# Fitting a nanobody to a LuxR family regulator

A patch of short helices poses a mixed chemical problem. Its greasy side chains invite close packing, while the backbone groups, hydroxyls and charges among them need polar partners if they are to give up water. Here the patch belonged to a LuxR family two-component transcriptional regulator, and the binder was a 112-residue nanobody.

Target sequence: MRNKEHYALKQRHMSLTPREHEVLTLAISGMLNKQIAAELGVSEITVKVHRRRVMEKMQVRSVAELVRAVERLTNSQPAE

Starting nanobody: EVQLVESGGGLVQAGGSLRLSCVASGISISNSVLAWYRQPPGNERDWVATIGIRGTHYADSVKGRFTVSRDNAKNTLYLQMNSLEPEDTATYYCWDVTRLIWGQGTLVTVSS

Folding the sequences together gives this model.
Amino acid sequence: MRNKEHYALKQRHMSLTPREHEVLTLAISGMLNKQIAAELGVSEITVKVHRRRVMEKMQVRSVAELVRAVERLTNSQPAE
Amino acid sequence: EVQLVESGGGLVQAGGSLRLSCVASGISISNSVLAWYRQPPGNERDWVATIGIRGTHYADSVKGRFTVSRDNAKNTLYLQMNSLEPEDTATYYCWDVTRLIWGQGTLVTVSS
């Protein structure tokens, strides 16, 4: 039986645009905005805009919350 | 089944080198953002390095000493660790960030 909270989180994650998904992936990987900008070939300002949109759509207030939310997507059997 | 399995950890003397491997199965890593994290004993998990589509990126504490690379033919992510210090002692985890899959970790102990 799926967790209702997990399903809702998955839907929010799926609502991201391709660019937003790329920025989410790089941000949670540990990279700084400047490094993300270099990786994507865009300005740091563009990264900050997409990062804000990701936070809004994912309904989180910090990168730490974002990482925790994303980890819940990968863990359908939470051990802790 | 999709898995990441780290190996290559162990006990090494300060100043030494070690290469960690992370073998993926059930998926191809060729278009993934891949990262290494480490968790020192009694501490939180810290970012070490990320290999993206275009380049590699490192935490300041390991820059110049560690090198991340991937071999798409072997479906394997590597972390070459040189000039190891006791502060590098940790369990090292690989992470396919694109697919949100963690490995189980491999312990590296650096003795002085």

All structures and outcomes here were computed, and no affinity was measured. Residues are numbered sequentially along each chain, not by an antibody scheme. Each mutant was made from, and compared with, the best design so far, called the reference.

In the starting model, the nanobody's CDR1 and CDR3 loops packed on the target helix carrying Thr25, Leu26, Ile28 and Ser29, and CDR3 also reached Val70, Leu73 and Thr74. CDR2 lay against the target's Ser29, Met31 and Glu39, while framework residues Tyr37 and Trp47 hydrogen-bonded to target backbone.

## CDR2 against target Ser29 and Glu39

When Thr50Glu was introduced into the reference, predicted binding declined. The nanobody's Thr50 had hydrogen-bonded to the backbone and side chain of target Ser29 and packed on Ser29 and Met31. The mutant could not be placed confidently on the target, so its contacts are unknown and any explanation is an inference. A long, charged side chain probably fitted poorly where a short hydroxyl-bearing one had been.

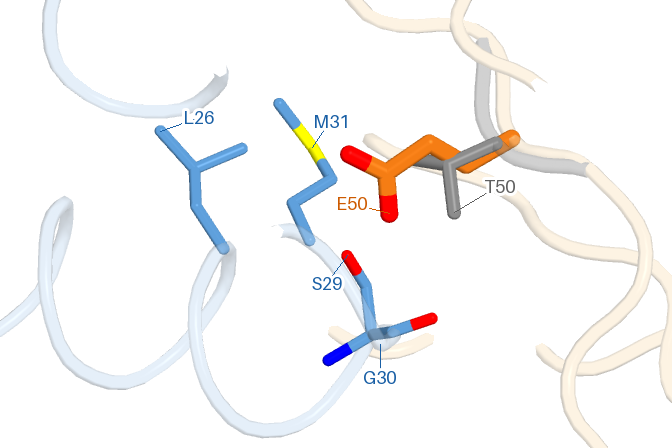
Thr50Glu overlaid on the reference pose near target Ser29 and Met31, with the old side chain gray, the new one orange and target residues blue. Dashes in these pictures mark polar contacts in a single prediction; some don't hold up in repeat predictions, and the text doesn't count them.

With Gly55Asp introduced, the predicted affinity fell. Gly55 was part of a CDR2 stretch, along with Ile53 and Arg54, whose backbone hydrogen-bonded to target Glu39. No reliable complex emerged. Aspartate may have repelled Glu39, or disfavored a turn that glycine adopts easily.

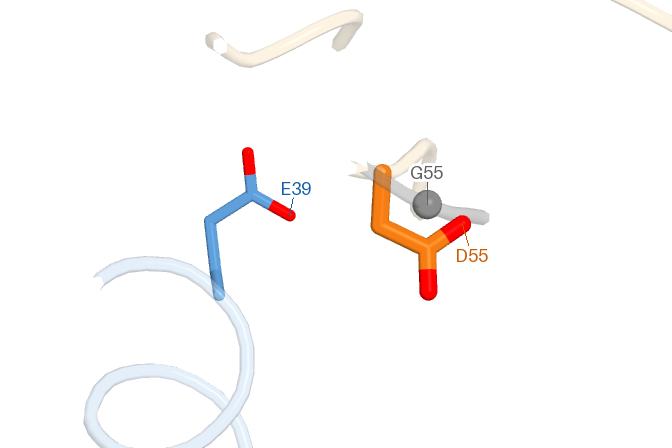
Gly55Asp beside target Glu39.

## CDR3, CDR1 and neighboring CDR2 positions

The model indicated that Trp95Tyr weakened the interface. Trp95, in CDR3, had packed on target Ile28, and the tyrosine's position was uncertain. Although still aromatic, tyrosine offers less surface with which to cover a branched hydrocarbon.

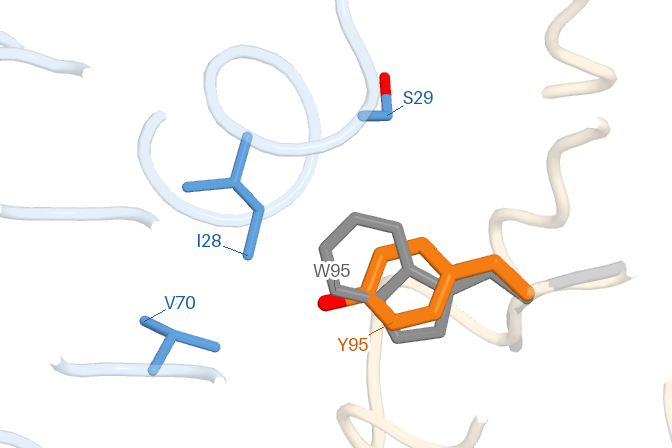
Trp95Tyr superimposed on the reference pose near target Ile28, Ser29 and Val70.

For Thr98Met with Leu100Ile, predicted binding deteriorated relative to the reference. In CDR3, Thr98 had only grazed target Thr25, whereas Leu100 had packed on Val70, Leu73 and Thr74. The mutant had no dependable pose. Either methionine's length or isoleucine's branch near the backbone could have disturbed the loop.

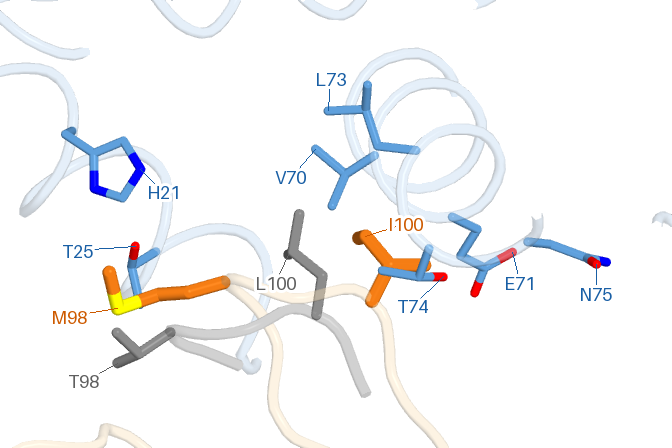
Thr98Met and Leu100Ile overlaid on the reference pose near target Thr25, Val70, Leu73 and Thr74.

When Gly52His and Val97Asn were introduced together, modelled binding declined. Gly52 of CDR2 had sat at the edge of target Glu39, and Val97 of CDR3 had packed on Thr25, Ile28 and Ser29. With the resulting complex uncertain, crowding from histidine and an amide in a packing position both remained possible causes.

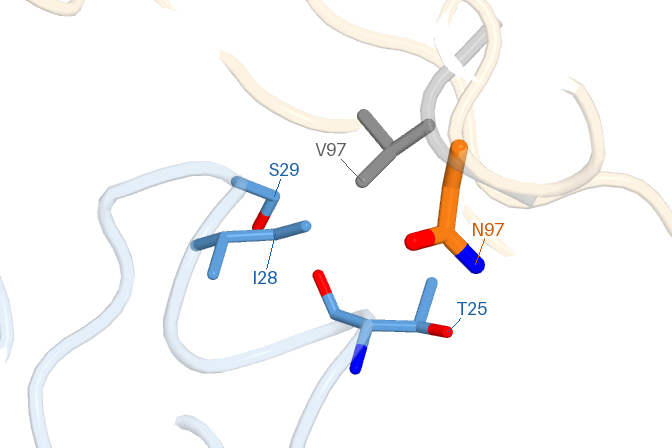
Val97Asn superimposed on the reference pose against target Thr25, Ile28 and Ser29.

With Val33Asn and Tyr58Ser introduced, the computed affinity fell. Val33 of CDR1 had rested on target Thr25 and Leu26, while Tyr58 of CDR2 scarcely reached Gln35. The mutant did not dock convincingly. Asparagine is a poor partner for leucine, but removing the tyrosine ring may also have mattered.

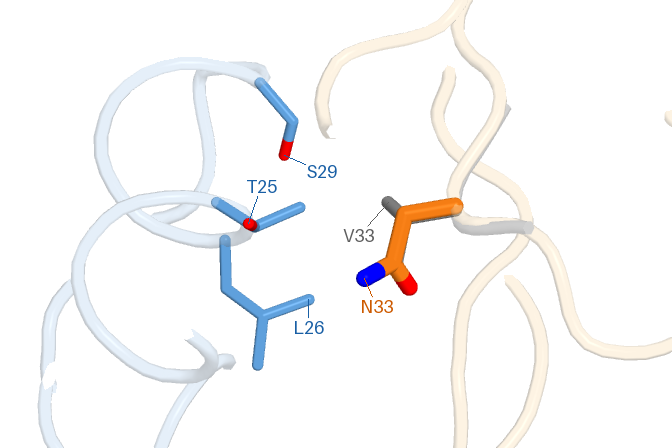
Val33Asn overlaid on the reference pose near target Thr25, Leu26 and Ser29.

According to the model, Gly52Asn with Trp95Leu weakened the interface. These substitutions revisited the glycine beside target Glu39 and the tryptophan on Ile28, and gave no trustworthy pose. Leucine, like tyrosine, is smaller than tryptophan, which fits a need for broad coverage there, although the substitution at 52 could also have been responsible.

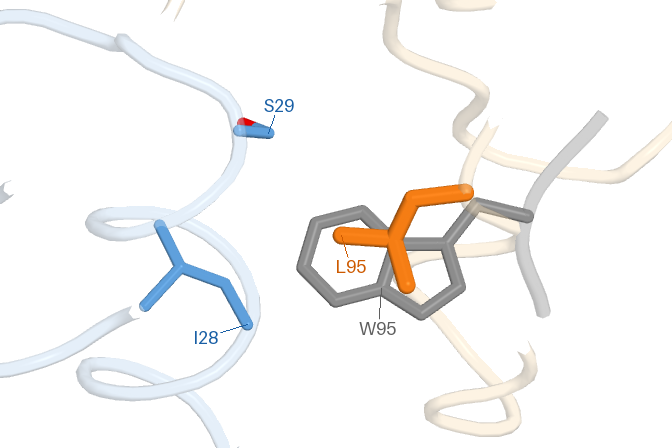
Trp95Leu near target Ile28 and Ser29.

For Thr50His with Ile53Phe, predicted binding was poorer than in the reference. Histidine replaced the hydroxyl-bearing side chain at target Ser29, and phenylalanine replaced a residue that had bonded to Glu39 through its backbone. The new contacts could not be established, but either ring might have crowded CDR2.

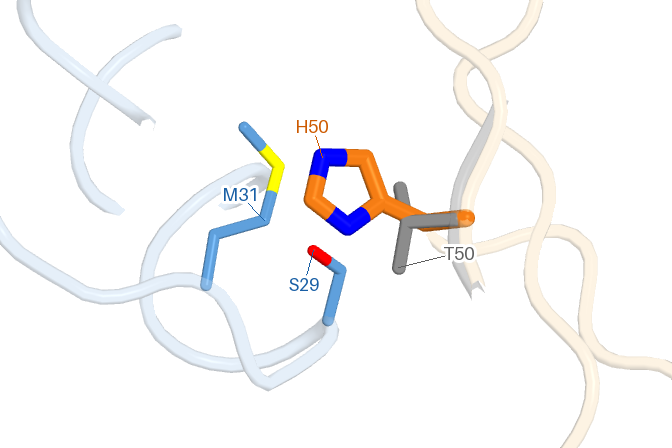
Thr50His superimposed on the reference pose beside target Ser29 and Met31.

When Ile101Arg was introduced, predicted binding declined. Ile101 of CDR3 had merely brushed target Thr74, and the mutant's placement was unreliable. So marginal a contact does not explain the result.

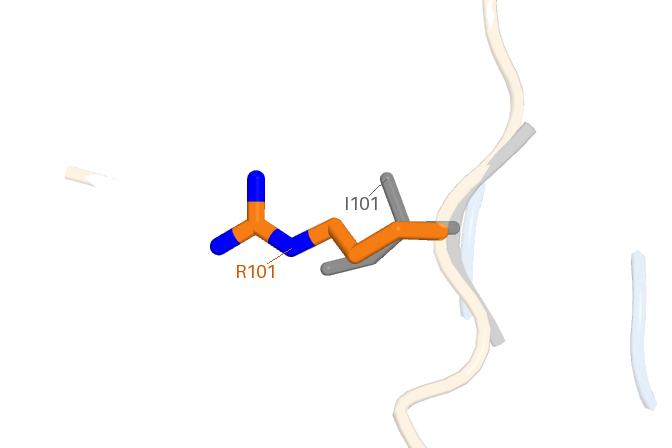
Ile101Arg, with no target residue close enough to be drawn.

With Thr50Ile introduced, the expected affinity fell. Isoleucine kept threonine's branching but was larger and had no hydroxyl to offer target Ser29. No confident complex formed in the model, and either difference could have been the reason.

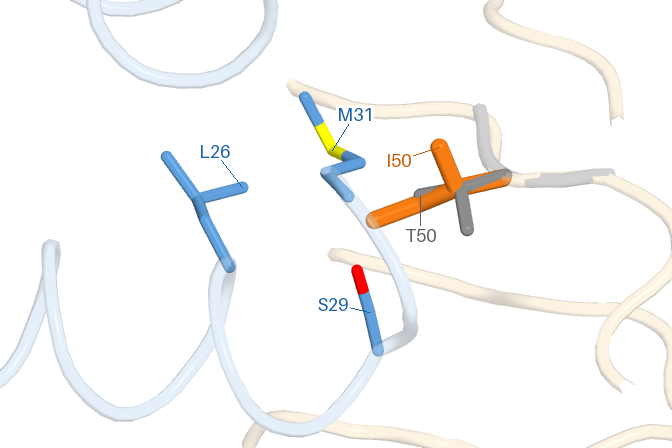
Thr50Ile overlaid on the reference pose near target Leu26, Ser29 and Met31.

The model suggested that Thr98Ile weakened the interface. Thr98 had been only lightly in touch with target Thr25, and the mutant's pose was uncertain, so contacts give no explanation. Neither hydrophobic replacement tried here had helped, and the starting design remained the reference.

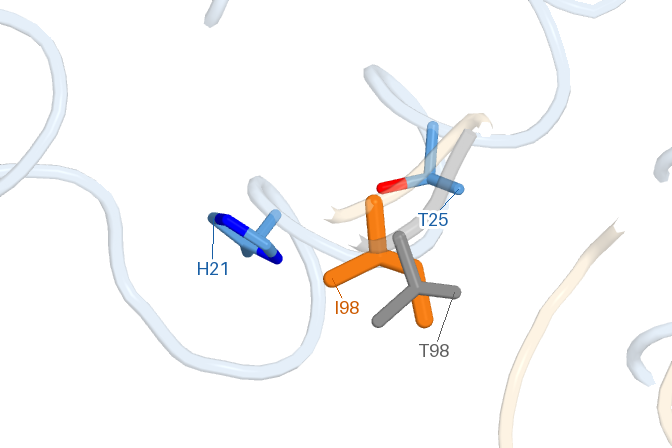
Thr98Ile superimposed on the reference pose near target His21 and Thr25.

## CDR2 and CDR3 at target Glu39 and Val70

For Arg54Lys with Leu100Asn, predicted binding improved relative to the reference. In CDR2, Lys54 kept arginine's backbone hydrogen bond and packing with target Glu39, but bonded to the backbone of Ala38 in place of that of Glu39. In CDR3, Asn100 exchanged leucine's packing on target Val70, Leu73 and Thr74 for a hydrogen bond to the Val70 backbone. An amide suits such a spot, since carbonyls near the end of a helix often lack partners.

Contacts also shifted elsewhere. The nanobody's framework Glu44 and Arg45 formed salt bridges with target Arg68 and Glu71, respectively, and its Tyr37 packed on Val67 instead of Ser29. Its Thr50 lost packing on Met31, and its Val97 on Ser29. The nanobody had apparently settled differently, though neither substitution could be credited alone. Both were carried forward in the new reference.

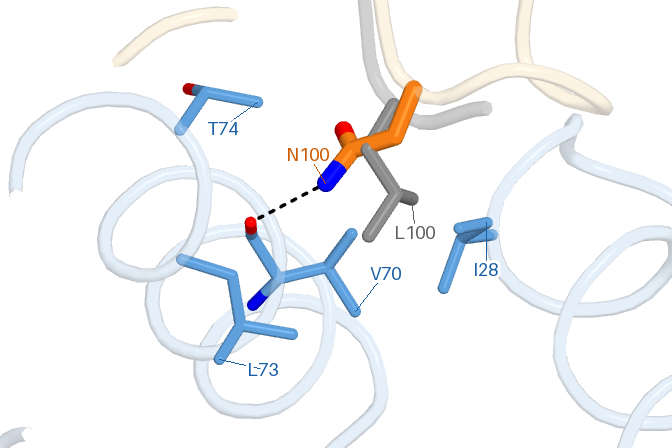
Leu100Asn near target Ile28, Val70, Leu73 and Thr74.

## CDR2 along target Ser29 and Met31

When Thr50Ser was introduced into this reference, predicted binding improved greatly. Serine, like the threonine it replaced, hydrogen-bonded to the backbone of target Ser29 and packed on that residue. Elsewhere, the bond from the nanobody's Lys54 to target Ala38 disappeared. These contacts do not account for the gain, but dropping a methyl group may have eased a tight fit while preserving the hydroxyl. The mutant became the reference.

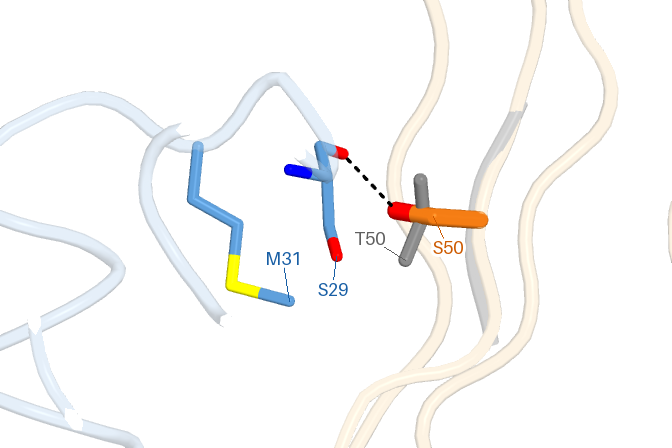
Thr50Ser beside target Ser29 and Met31.

With His57Tyr introduced, the predicted affinity rose. His57 of CDR2 had packed on target Met31 and Gln35 and hydrogen-bonded to Glu39. Tyrosine did the same and also packed on Glu39. Its longer ring system probably covered more surface while still offering a donor to the carboxylate. This substitution was carried forward too.

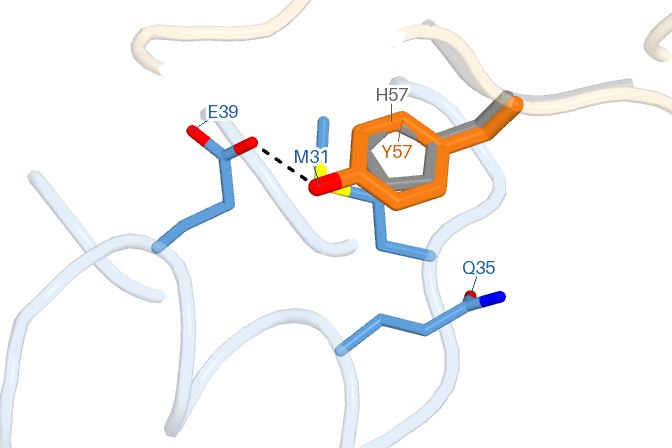
His57Tyr against target Met31, Gln35 and Glu39.

## The target helix from Thr25 to Ser29

The model indicated that Val33Asn with Val97Asn severely weakened the interface. In the reference, Val33 had packed on target Thr25 and Leu26, and Val97 on Thr25 and Ile28. The mutant could not be positioned with confidence. Every mutant with asparagine at either position had now fared worse, suggesting that this helix face prefers nonpolar partners, although neither substitution was tested alone.

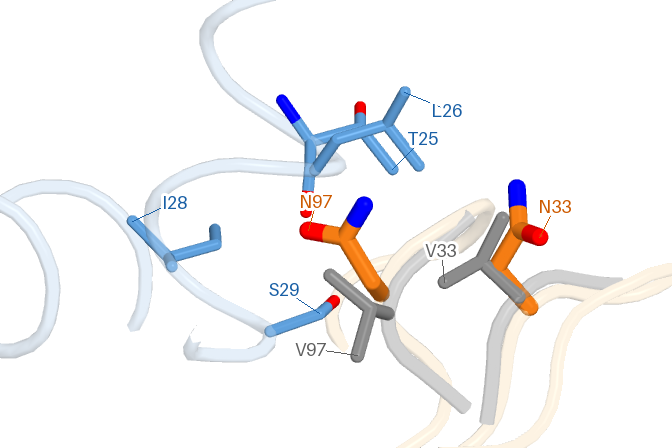
Val33Asn and Val97Asn overlaid on the reference pose along target Thr25, Leu26, Ile28 and Ser29.

For Ser50Ala with Ile53Thr, predicted binding deteriorated sharply. Ala50 still packed on target Ser29 but lost the hydrogen bond to its backbone. Thr53 kept its backbone bond to target Glu39 and added another through its side chain, while the nanobody's Ala35 and Val97 gained packing on Ser29. The missing hydroxyl at 50 was a plausible cause, but a cost from Thr53 could not be excluded.

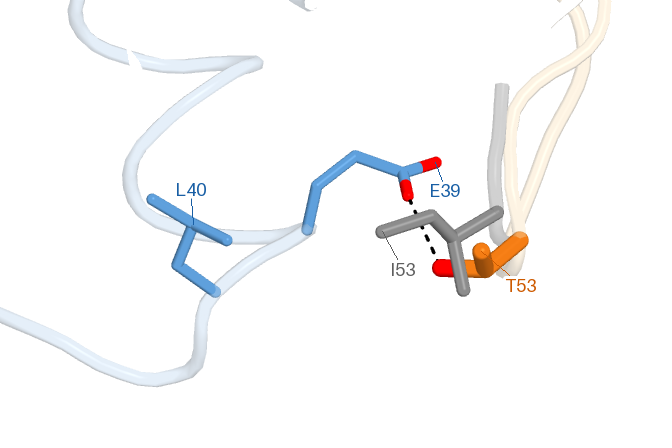
Ile53Thr beside target Glu39 and Leu40.

When Ser50Thr was introduced, predicted binding declined steeply. Threonine retained the packing on target Ser29 and the hydrogen bond to its backbone, so the contacts again hid the difference. This reversal confirmed the model's preference for serine and supported the inference that there was little room for a methyl group.

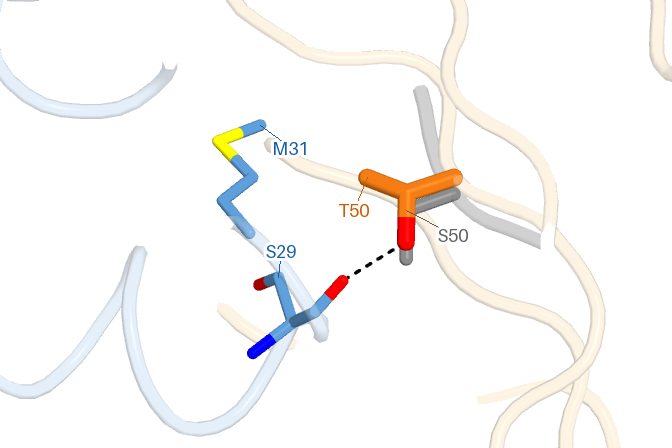
Ser50Thr beside target Ser29 and Met31.

## What this target asks of a binder

The best design carried Thr50Ser, Arg54Lys, His57Tyr and Leu100Asn. It was predicted to bind far better than the starting nanobody, and its interface was modelled with confidence.

Final nanobody: EVQLVESGGGLVQAGGSLRLSCVASGISISNSVLAWYRQPPGNERDWVASIGIKGTYYADSVKGRFTVSRDNAKNTLYLQMNSLEPEDTATYYCWDVTRNIWGQGTLVTVSS

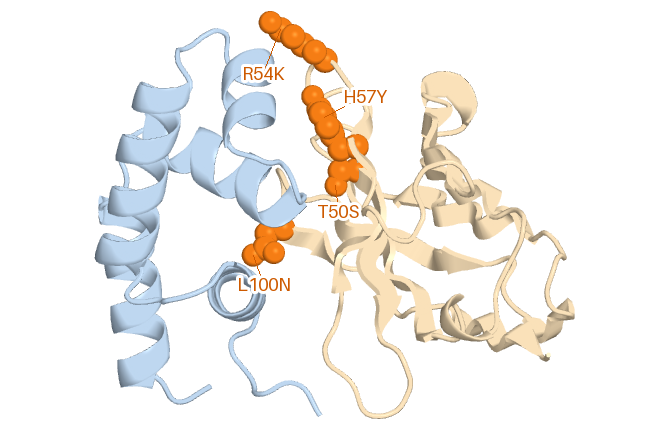
The final complex, with the target pale blue, the nanobody pale orange and the side chains that differ from the start as orange spheres.

The predictions favored, most clearly, a small hydroxyl-bearing side chain at nanobody position 50, bonded to the backbone of target Ser29. Framework Tyr37 and Trp47 bonded to the same stretch of backbone. Around them, the favored designs kept compact nonpolar Val33 and Val97 on the target's Thr25, Leu26 and Ile28, and the broad ring of Trp95 over Ile28, Val67 and Val70.

Target Glu39 was best met by the backbone of nanobody residues 53 to 55 and by tyrosine at 57. Lys54 and Asn100 were favored as a pair, with the asparagine bonded to target Val70's backbone and the framework's Glu44 and Arg45 matched to target Arg68 and Glu71.

The predictions argued against anything larger than serine at 50, aspartate at 55, a smaller side chain at 95, isoleucine at 98 and arginine at 101. More tentatively, because these were tested only in pairs, they also disfavored alanine at 50, replacing Gly52, and asparagine in place of the packing valines.